Engineer: The target is a DUF5071 domain-containing protein from an unclassified Acidovorax, possibly just one domain of it. The binder is a 63-residue minibinder.

Target sequence: MIFDQLVALLDKPNDEVWGLIWSDDALAILERHHELLIPEILIAWKQWPMNRQEHLACILGEVGSEDERLLIIELMLAPDPAVRHRAEEALNEHVMTVDIAKRAVPTATGFKF

Starting binder: SIEREYTRRKIAKLEDRIARLQRVLRELDEAGDDSAAVTTLKAMLRVRLAQAQEGLAANQAKL

Backbone model:
Amino acid sequence: MIFDQLVALLDKPNDEVWGLIWSDDALAILERHHELLIPEILIAWKQWPMNRQEHLACILGEVGSEDERLLIIELMLAPDPAVRHRAEEALNEHVMTVDIAKRAVPTATGFKF
Amino acid sequence: SIEREYTRRKIAKLEDRIARLQRVLRELDEAGDDSAAVTTLKAMLRVRLAQAQEGLAANQAKL
């Protein structure tokens, strides 16, 4: 299952190899399958260990969907301060991703994610 | 523009990533550990370094 593949990557140890190798692989899976994965993550993430939550927050921000925005906002309220910090960084990334997708049209002919 | 700002942010992330990859590779080379596990890790890191350098150049070309 693609969800199990993502979780296995998010569960890699929190060291330099995570940041240099496994986070890229996790992000690639998330970007490719986000329409399936993010709704499942929204249901499950509060039961996840803190290491997995922090790694999740590290890879959010580049999808730009409404489900991604909701997930980031929920993680900004997580009990662990490291998770909240990563979620705040993810929100900043998400805003830029959305603005690029809208092409910053002044007349607000918006489109939905 | 927002597109240029996003590109500059990606460049900064890639520069930081390249510097960390180079530092870790240097530390592993200086440690002198010839085990198969460390040799494999160095090989993986070198591939990721080359990819990050290619990504940096591609993003710099957008500016």

What is the site like?

Analyst: It is mostly helical. One hydrophobic patch, the target's Val17, Leu20, Ile21 and Trp22, is bordered by acidic Glu16, Asp24 and Asp25. Another, Met96 and Ile100, lies near Glu93 and Arg103. The binder's first helix spans both patches, and its second covers the one around Ile21. All structures and binding effects here are computed estimates that experiments would have to confirm.

Engineer: What do R23Y and L45E do to the starting binder?

Analyst: They are expected to reduce affinity sharply. Binder Arg23, on the first helix, forms a salt bridge with target Glu16, while Leu45, on the second, rests against target Leu20 and Ile21. The mutant cannot be placed reliably. Losing a charge pair and putting a carboxylate on a hydrophobic patch could both contribute.

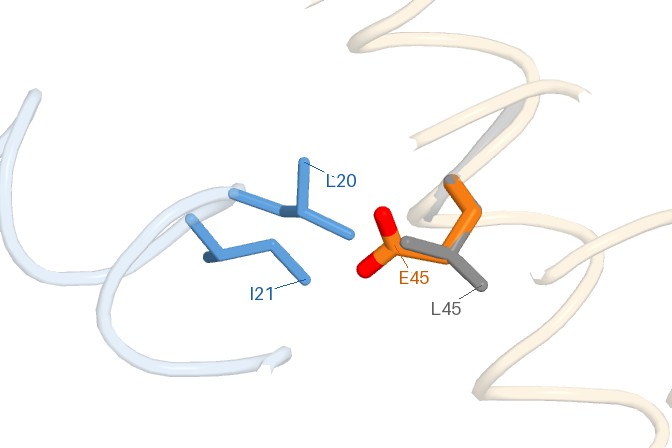
L45E beside target Leu20 and Ile21, overlaid on the earlier pose, with the old side chain gray, the new one orange and target residues blue. These views use one predicted model apiece and draw its polar contacts as dashes; the discussion ignores those that don't recur across predictions.

Engineer: How about R17A with L21I, both on the first helix?

Analyst: That pair is predicted to be highly damaging. Binder Arg17 hydrogen-bonds to the backbone of target Gly19 and Leu20 and pairs with Asp24, while binder Leu21 touches Leu20. No dependable pose emerges, but alanine cannot supply those polar interactions, and beta-branched isoleucine may fit poorly.

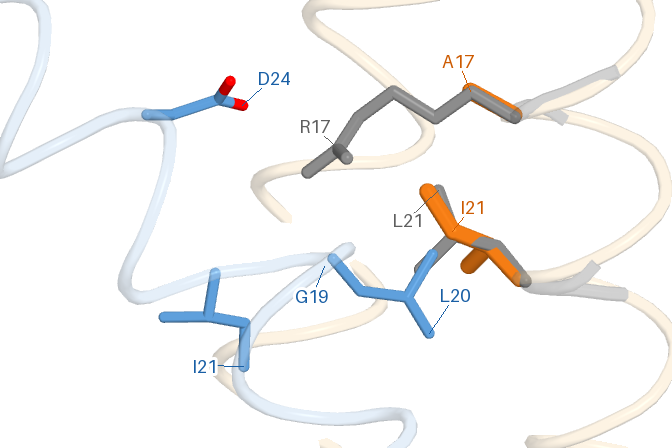
R17A and L21I with target Gly19, Leu20, Ile21 and Asp24.

Engineer: And E5R with R17K?

Analyst: This design is expected to enhance affinity. Binder Lys17 keeps the salt bridge to target Asp24 without arginine's backbone hydrogen bonds, and binder Arg20 gains a bridge to target Glu16. Arg5 only grazes target Met96, which Glu5 lay against. Added positive charge may suit this acidic site, though neither mutation is isolated. Both enter the parent sequence, the best design so far.

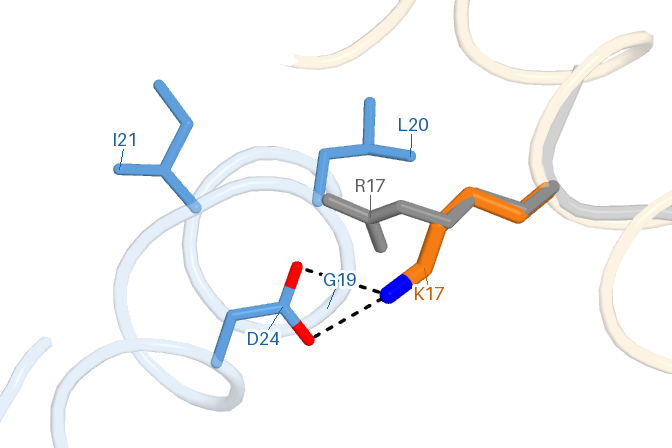
R17K with target Gly19, Leu20, Ile21 and Asp24.

Engineer: What happens with R5A and E27Q?

Analyst: Predicted affinity falls. Binder Ala5 brushes target Met96 just as Arg5 does, and neither Glu27 nor Gln27 holds a steady contact with the target. The contacts do not explain the decline.

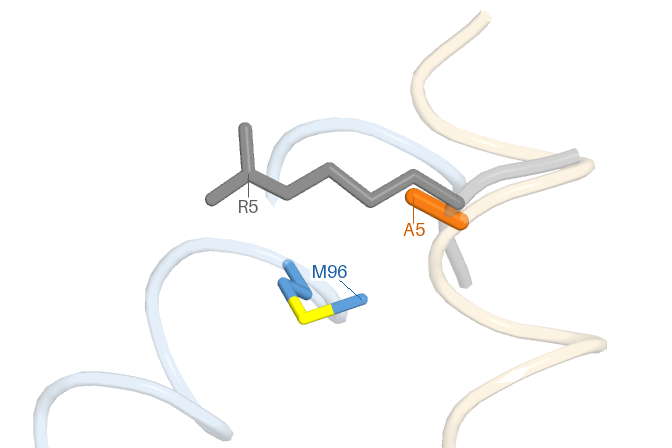
R5A beside target Met96.

Engineer: What about K17M plus R23T?

Analyst: Together they are predicted to be severely damaging. They remove the binder charges that pair with target Asp24 and Glu16, respectively, and the binding geometry becomes uncertain. Methionine has roughly lysine's reach, so length alone is probably insufficient along this acidic border.

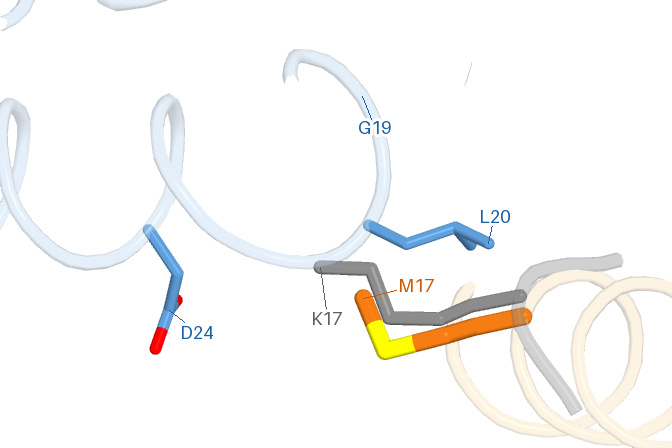
K17M with target Gly19, Leu20 and Asp24.

Engineer: How does E3Q with M44L compare?

Analyst: It is expected to reduce affinity. In the parent sequence, Glu3 forms a salt bridge with target Arg103, whereas neutral Gln3 finds no steady partner. On the second helix, Met44 touches target Ile21 and Trp22, but shorter, branched Leu44 reaches only Ile21. Binder Tyr6 also loses target Met96, and Arg20 its bridge to Glu16, so the cost may be spread out.

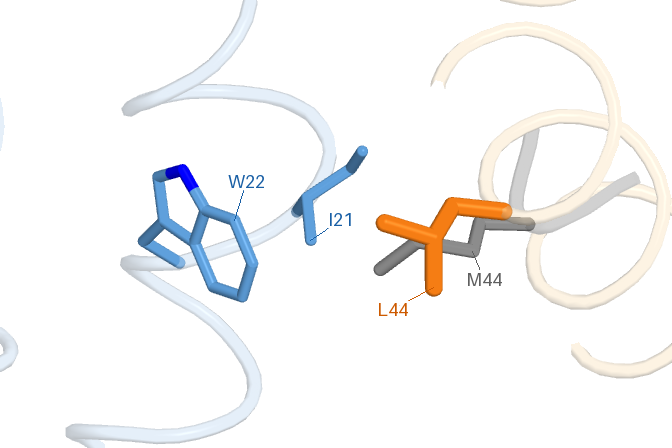
M44L with target Ile21 and Trp22.

Engineer: Suppose the mutations are R9L and L41I.

Analyst: The prediction is that they are damaging. Binder Leu9 still lies against target Met96 and touches Glu93, but cannot make Arg9's salt bridge with that glutamate. Ile41 loses the hold that Leu41 has on target Val17, perhaps because it branches closer to the backbone. Either loss could matter.

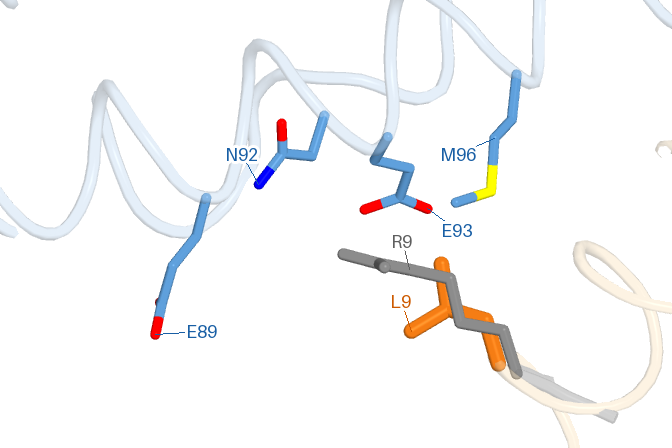
R9L with target Glu89, Asn92, Glu93 and Met96.

Engineer: What comes of R20I with L45W?

Analyst: A large drop in affinity is expected. Binder Arg20 pairs with target Glu16 and leans on Leu20, while Leu45 covers target Leu20 and Ile21. The mutant has no trustworthy placement. Isoleucine forfeits the charge, and tryptophan may be too bulky for leucine's space.

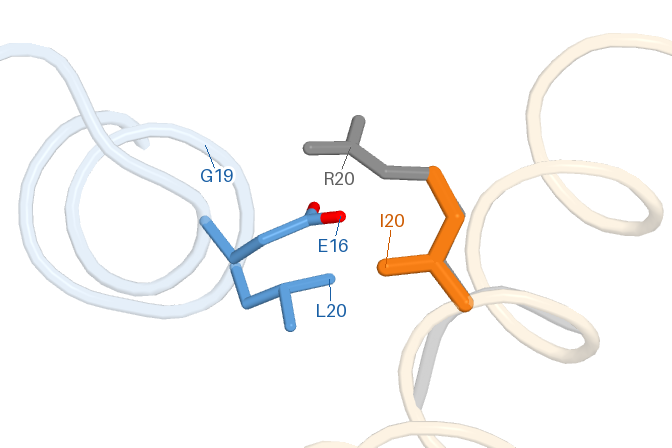
R20I overlaid on the earlier pose, with target Glu16, Gly19 and Leu20.

Engineer: And E3I with L21A?

Analyst: These are predicted to be advantageous. Binder Ile3 trades the salt bridge with target Arg103 for hydrophobic contact with Ile100. Ala21 still touches target Leu20, though binder Arg20 no longer does. A nonpolar partner for Ile100 could help, as could less bulk beside Leu20. Both mutations join the parent sequence.

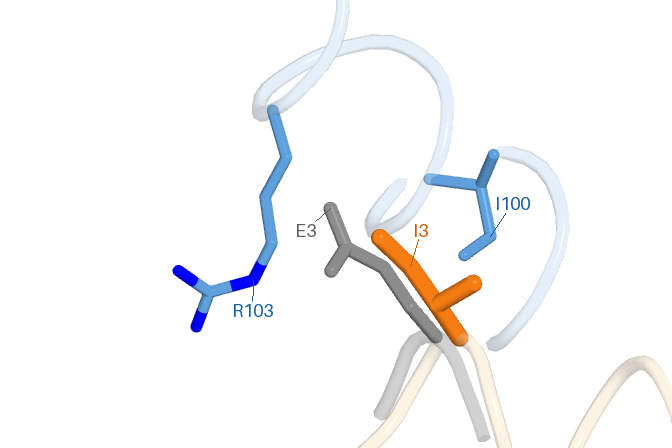
E3I with target Ile100 and Arg103.

Engineer: What is the effect of I2L and L41F?

Analyst: They are expected to reduce affinity substantially. Binder Leu2 keeps Ile2's contacts with target Asp99, Ile100 and Arg103, and Phe41 still meets Val17. Elsewhere, however, binder Ala21 loses target Leu20, and Leu45 loses Ile21. The larger ring may push the binder off that patch.

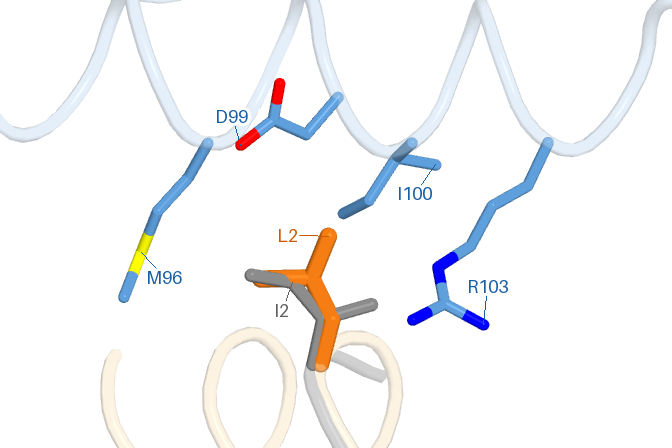
I2L with target Met96, Asp99, Ile100 and Arg103.

Engineer: How do A21I and M44F fare?

Analyst: This combination is predicted to be very damaging. Binder Ala21 sits against target Leu20, and flexible Met44 lies across Ile21 and Trp22. With both enlarged, the complex cannot be modelled with confidence. Crowding is plausible, though either mutation could be responsible.

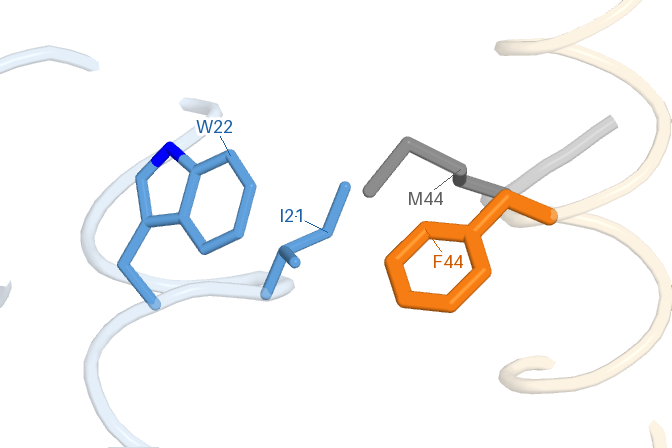
M44F with target Ile21 and Trp22.

Engineer: What about A21W with R48T?

Analyst: Expected affinity drops steeply. Binder Arg48, on the second helix, lies along target Ile21, hydrogen-bonds to its backbone and pairs with Asp25. Threonine is too short and lacks the charge to replace all that, while tryptophan may crowd target Leu20. Both are inferences, since the pose is unresolved.

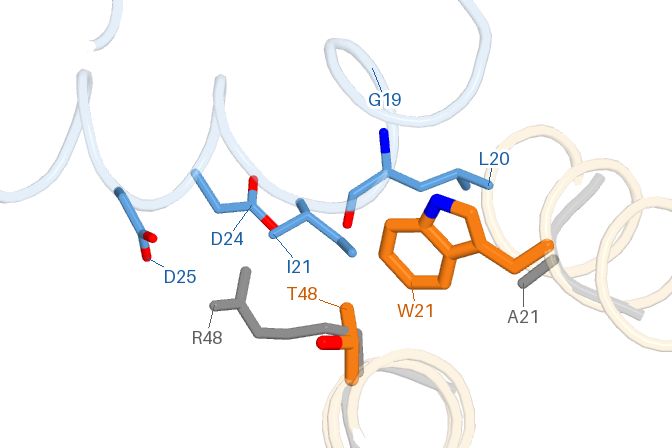
R48T and A21W overlaid on the earlier pose, with target Gly19, Leu20, Ile21, Asp24 and Asp25.

Engineer: And Y6F with R9E?

Analyst: The pair is predicted to be damaging. Binder Phe6 retains tyrosine's contacts with target Met96 and Ile100. Glu9 still touches Met96 but loses the salt bridge to target Glu93. That charge reversal seems the likelier cause, though the missing hydroxyl cannot be excluded.

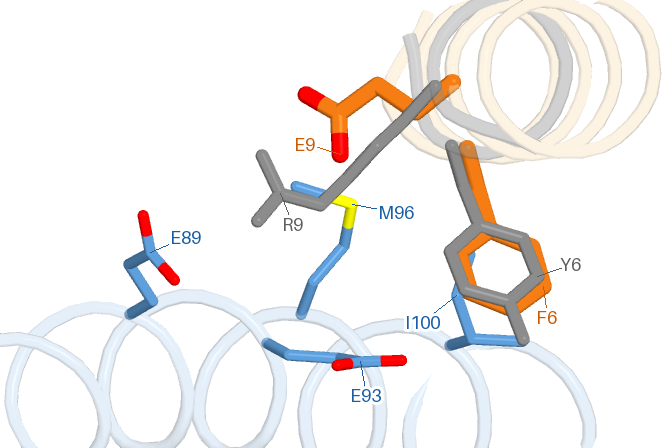
Y6F and R9E with target Glu89, Glu93, Met96 and Ile100.

Engineer: Where do R20E and M44V lead?

Analyst: They are expected to reduce affinity greatly. Binder Glu20 touches target Glu16 and Leu20, but puts like charges together where Arg20 made a salt bridge. Short Val44 keeps target Ile21 and loses Trp22, and binder Arg48 no longer lies against Ile21. Repulsion and thinner packing probably both contribute.

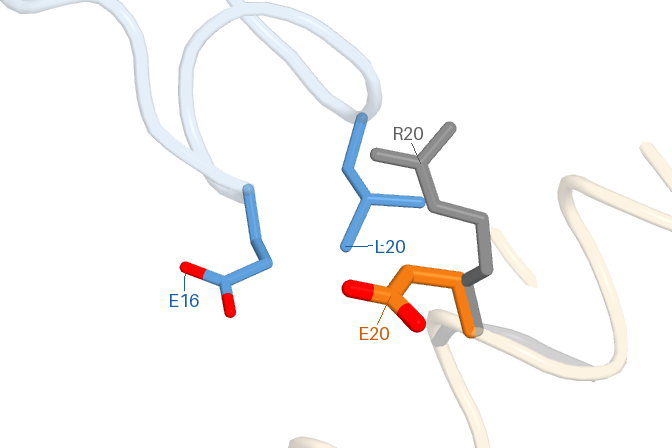
R20E with target Glu16 and Leu20.

Engineer: What if M44V comes with I3K?

Analyst: That design is predicted to be damaging too, though less so. Binder Lys3 touches target Ile100 as Ile3 does, while Val44 again misses Trp22. That missing contact is a plausible cause, but lysine's charge may also play a part.

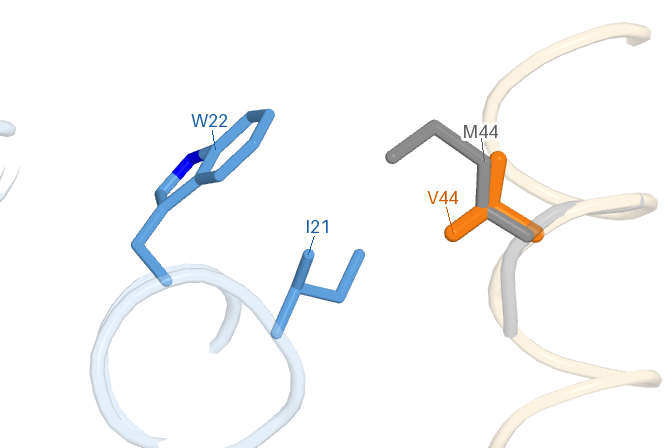
M44V with target Ile21 and Trp22.

Engineer: And M44V with R20M?

Analyst: Here the expected loss of affinity is large. Binder Met20 lies against target Glu16 and Leu20 without a salt bridge, and Val44 reaches only Ile21. Among the M44V designs, those replacing Arg20 fare worse than the one keeping it. This suggests its positive charge matters, since even a neutral replacement does poorly.

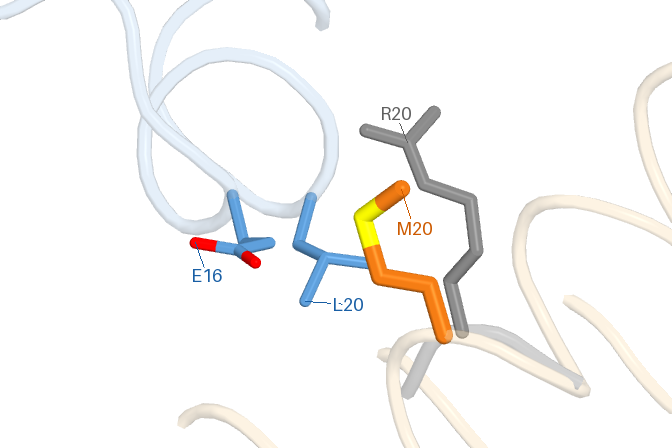
R20M with target Glu16 and Leu20.

Engineer: What do I2P and R9H do?

Analyst: They are predicted to be advantageous, and both enter the parent sequence. Binder His9 replaces the salt bridge to target Glu93 with a hydrogen bond and rests against Glu93 and Met96. Binder Lys13 gains a bridge to Glu62, in a target loop. Pro2 keeps Arg103 but gives up Asp99 and Ile100. Proline is often comfortable at a helix's start, and histidine offers both packing and a polar partner, but their contributions cannot be separated.

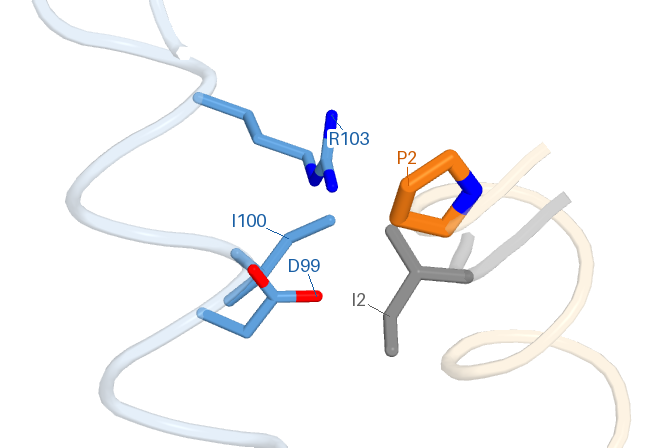
I2P with target Asp99, Ile100 and Arg103.

Engineer: Which design comes out best overall?

Analyst: The one carrying I2P, E3I, E5R, R9H, R17K and L21A. Its interface is modelled with confidence, and it is predicted to be far better than the start.

Final binder: SPIRRYTRHKIAKLEDKIARAQRVLRELDEAGDDSAAVTTLKAMLRVRLAQAQEGLAANQAKL

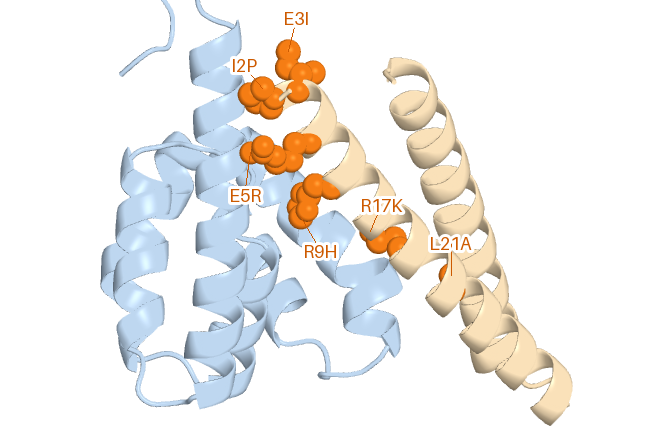
The final complex, with the target pale blue, the binder pale orange and side chains that differ from the start as orange spheres.

Engineer: So what does this target want from a binder?

Analyst: The predictions favor aliphatic packing framed by positive charge, with the caution that every mutation comes paired with another. Binder Leu41, Met44 and Leu45 cover the target's Val17, Leu20, Ile21 and Trp22, with methionine reaching Trp22 where leucine and valine do not. Small Ala21 and Val24 sit against target Leu20. Around them, binder Lys13 pairs with target Glu62 and Glu93, Lys17 with Asp24, Arg20 with Glu16, and Arg48 with Asp25.

At the other patch, they favor Tyr6 over target Met96 and Ile100, and a hydrogen-bond donor such as His9 facing Glu93. Pro2, Ile3 and Arg5 accompany gains, though only Pro2 keeps a clear target contact in the final model.

They argue against acidic residues at binder positions 9, 20 and 45, removing the positive charge at 17, 20 or 48, isoleucine at 21 or 41, and aromatic bulk at 21, 41, 44 or 45.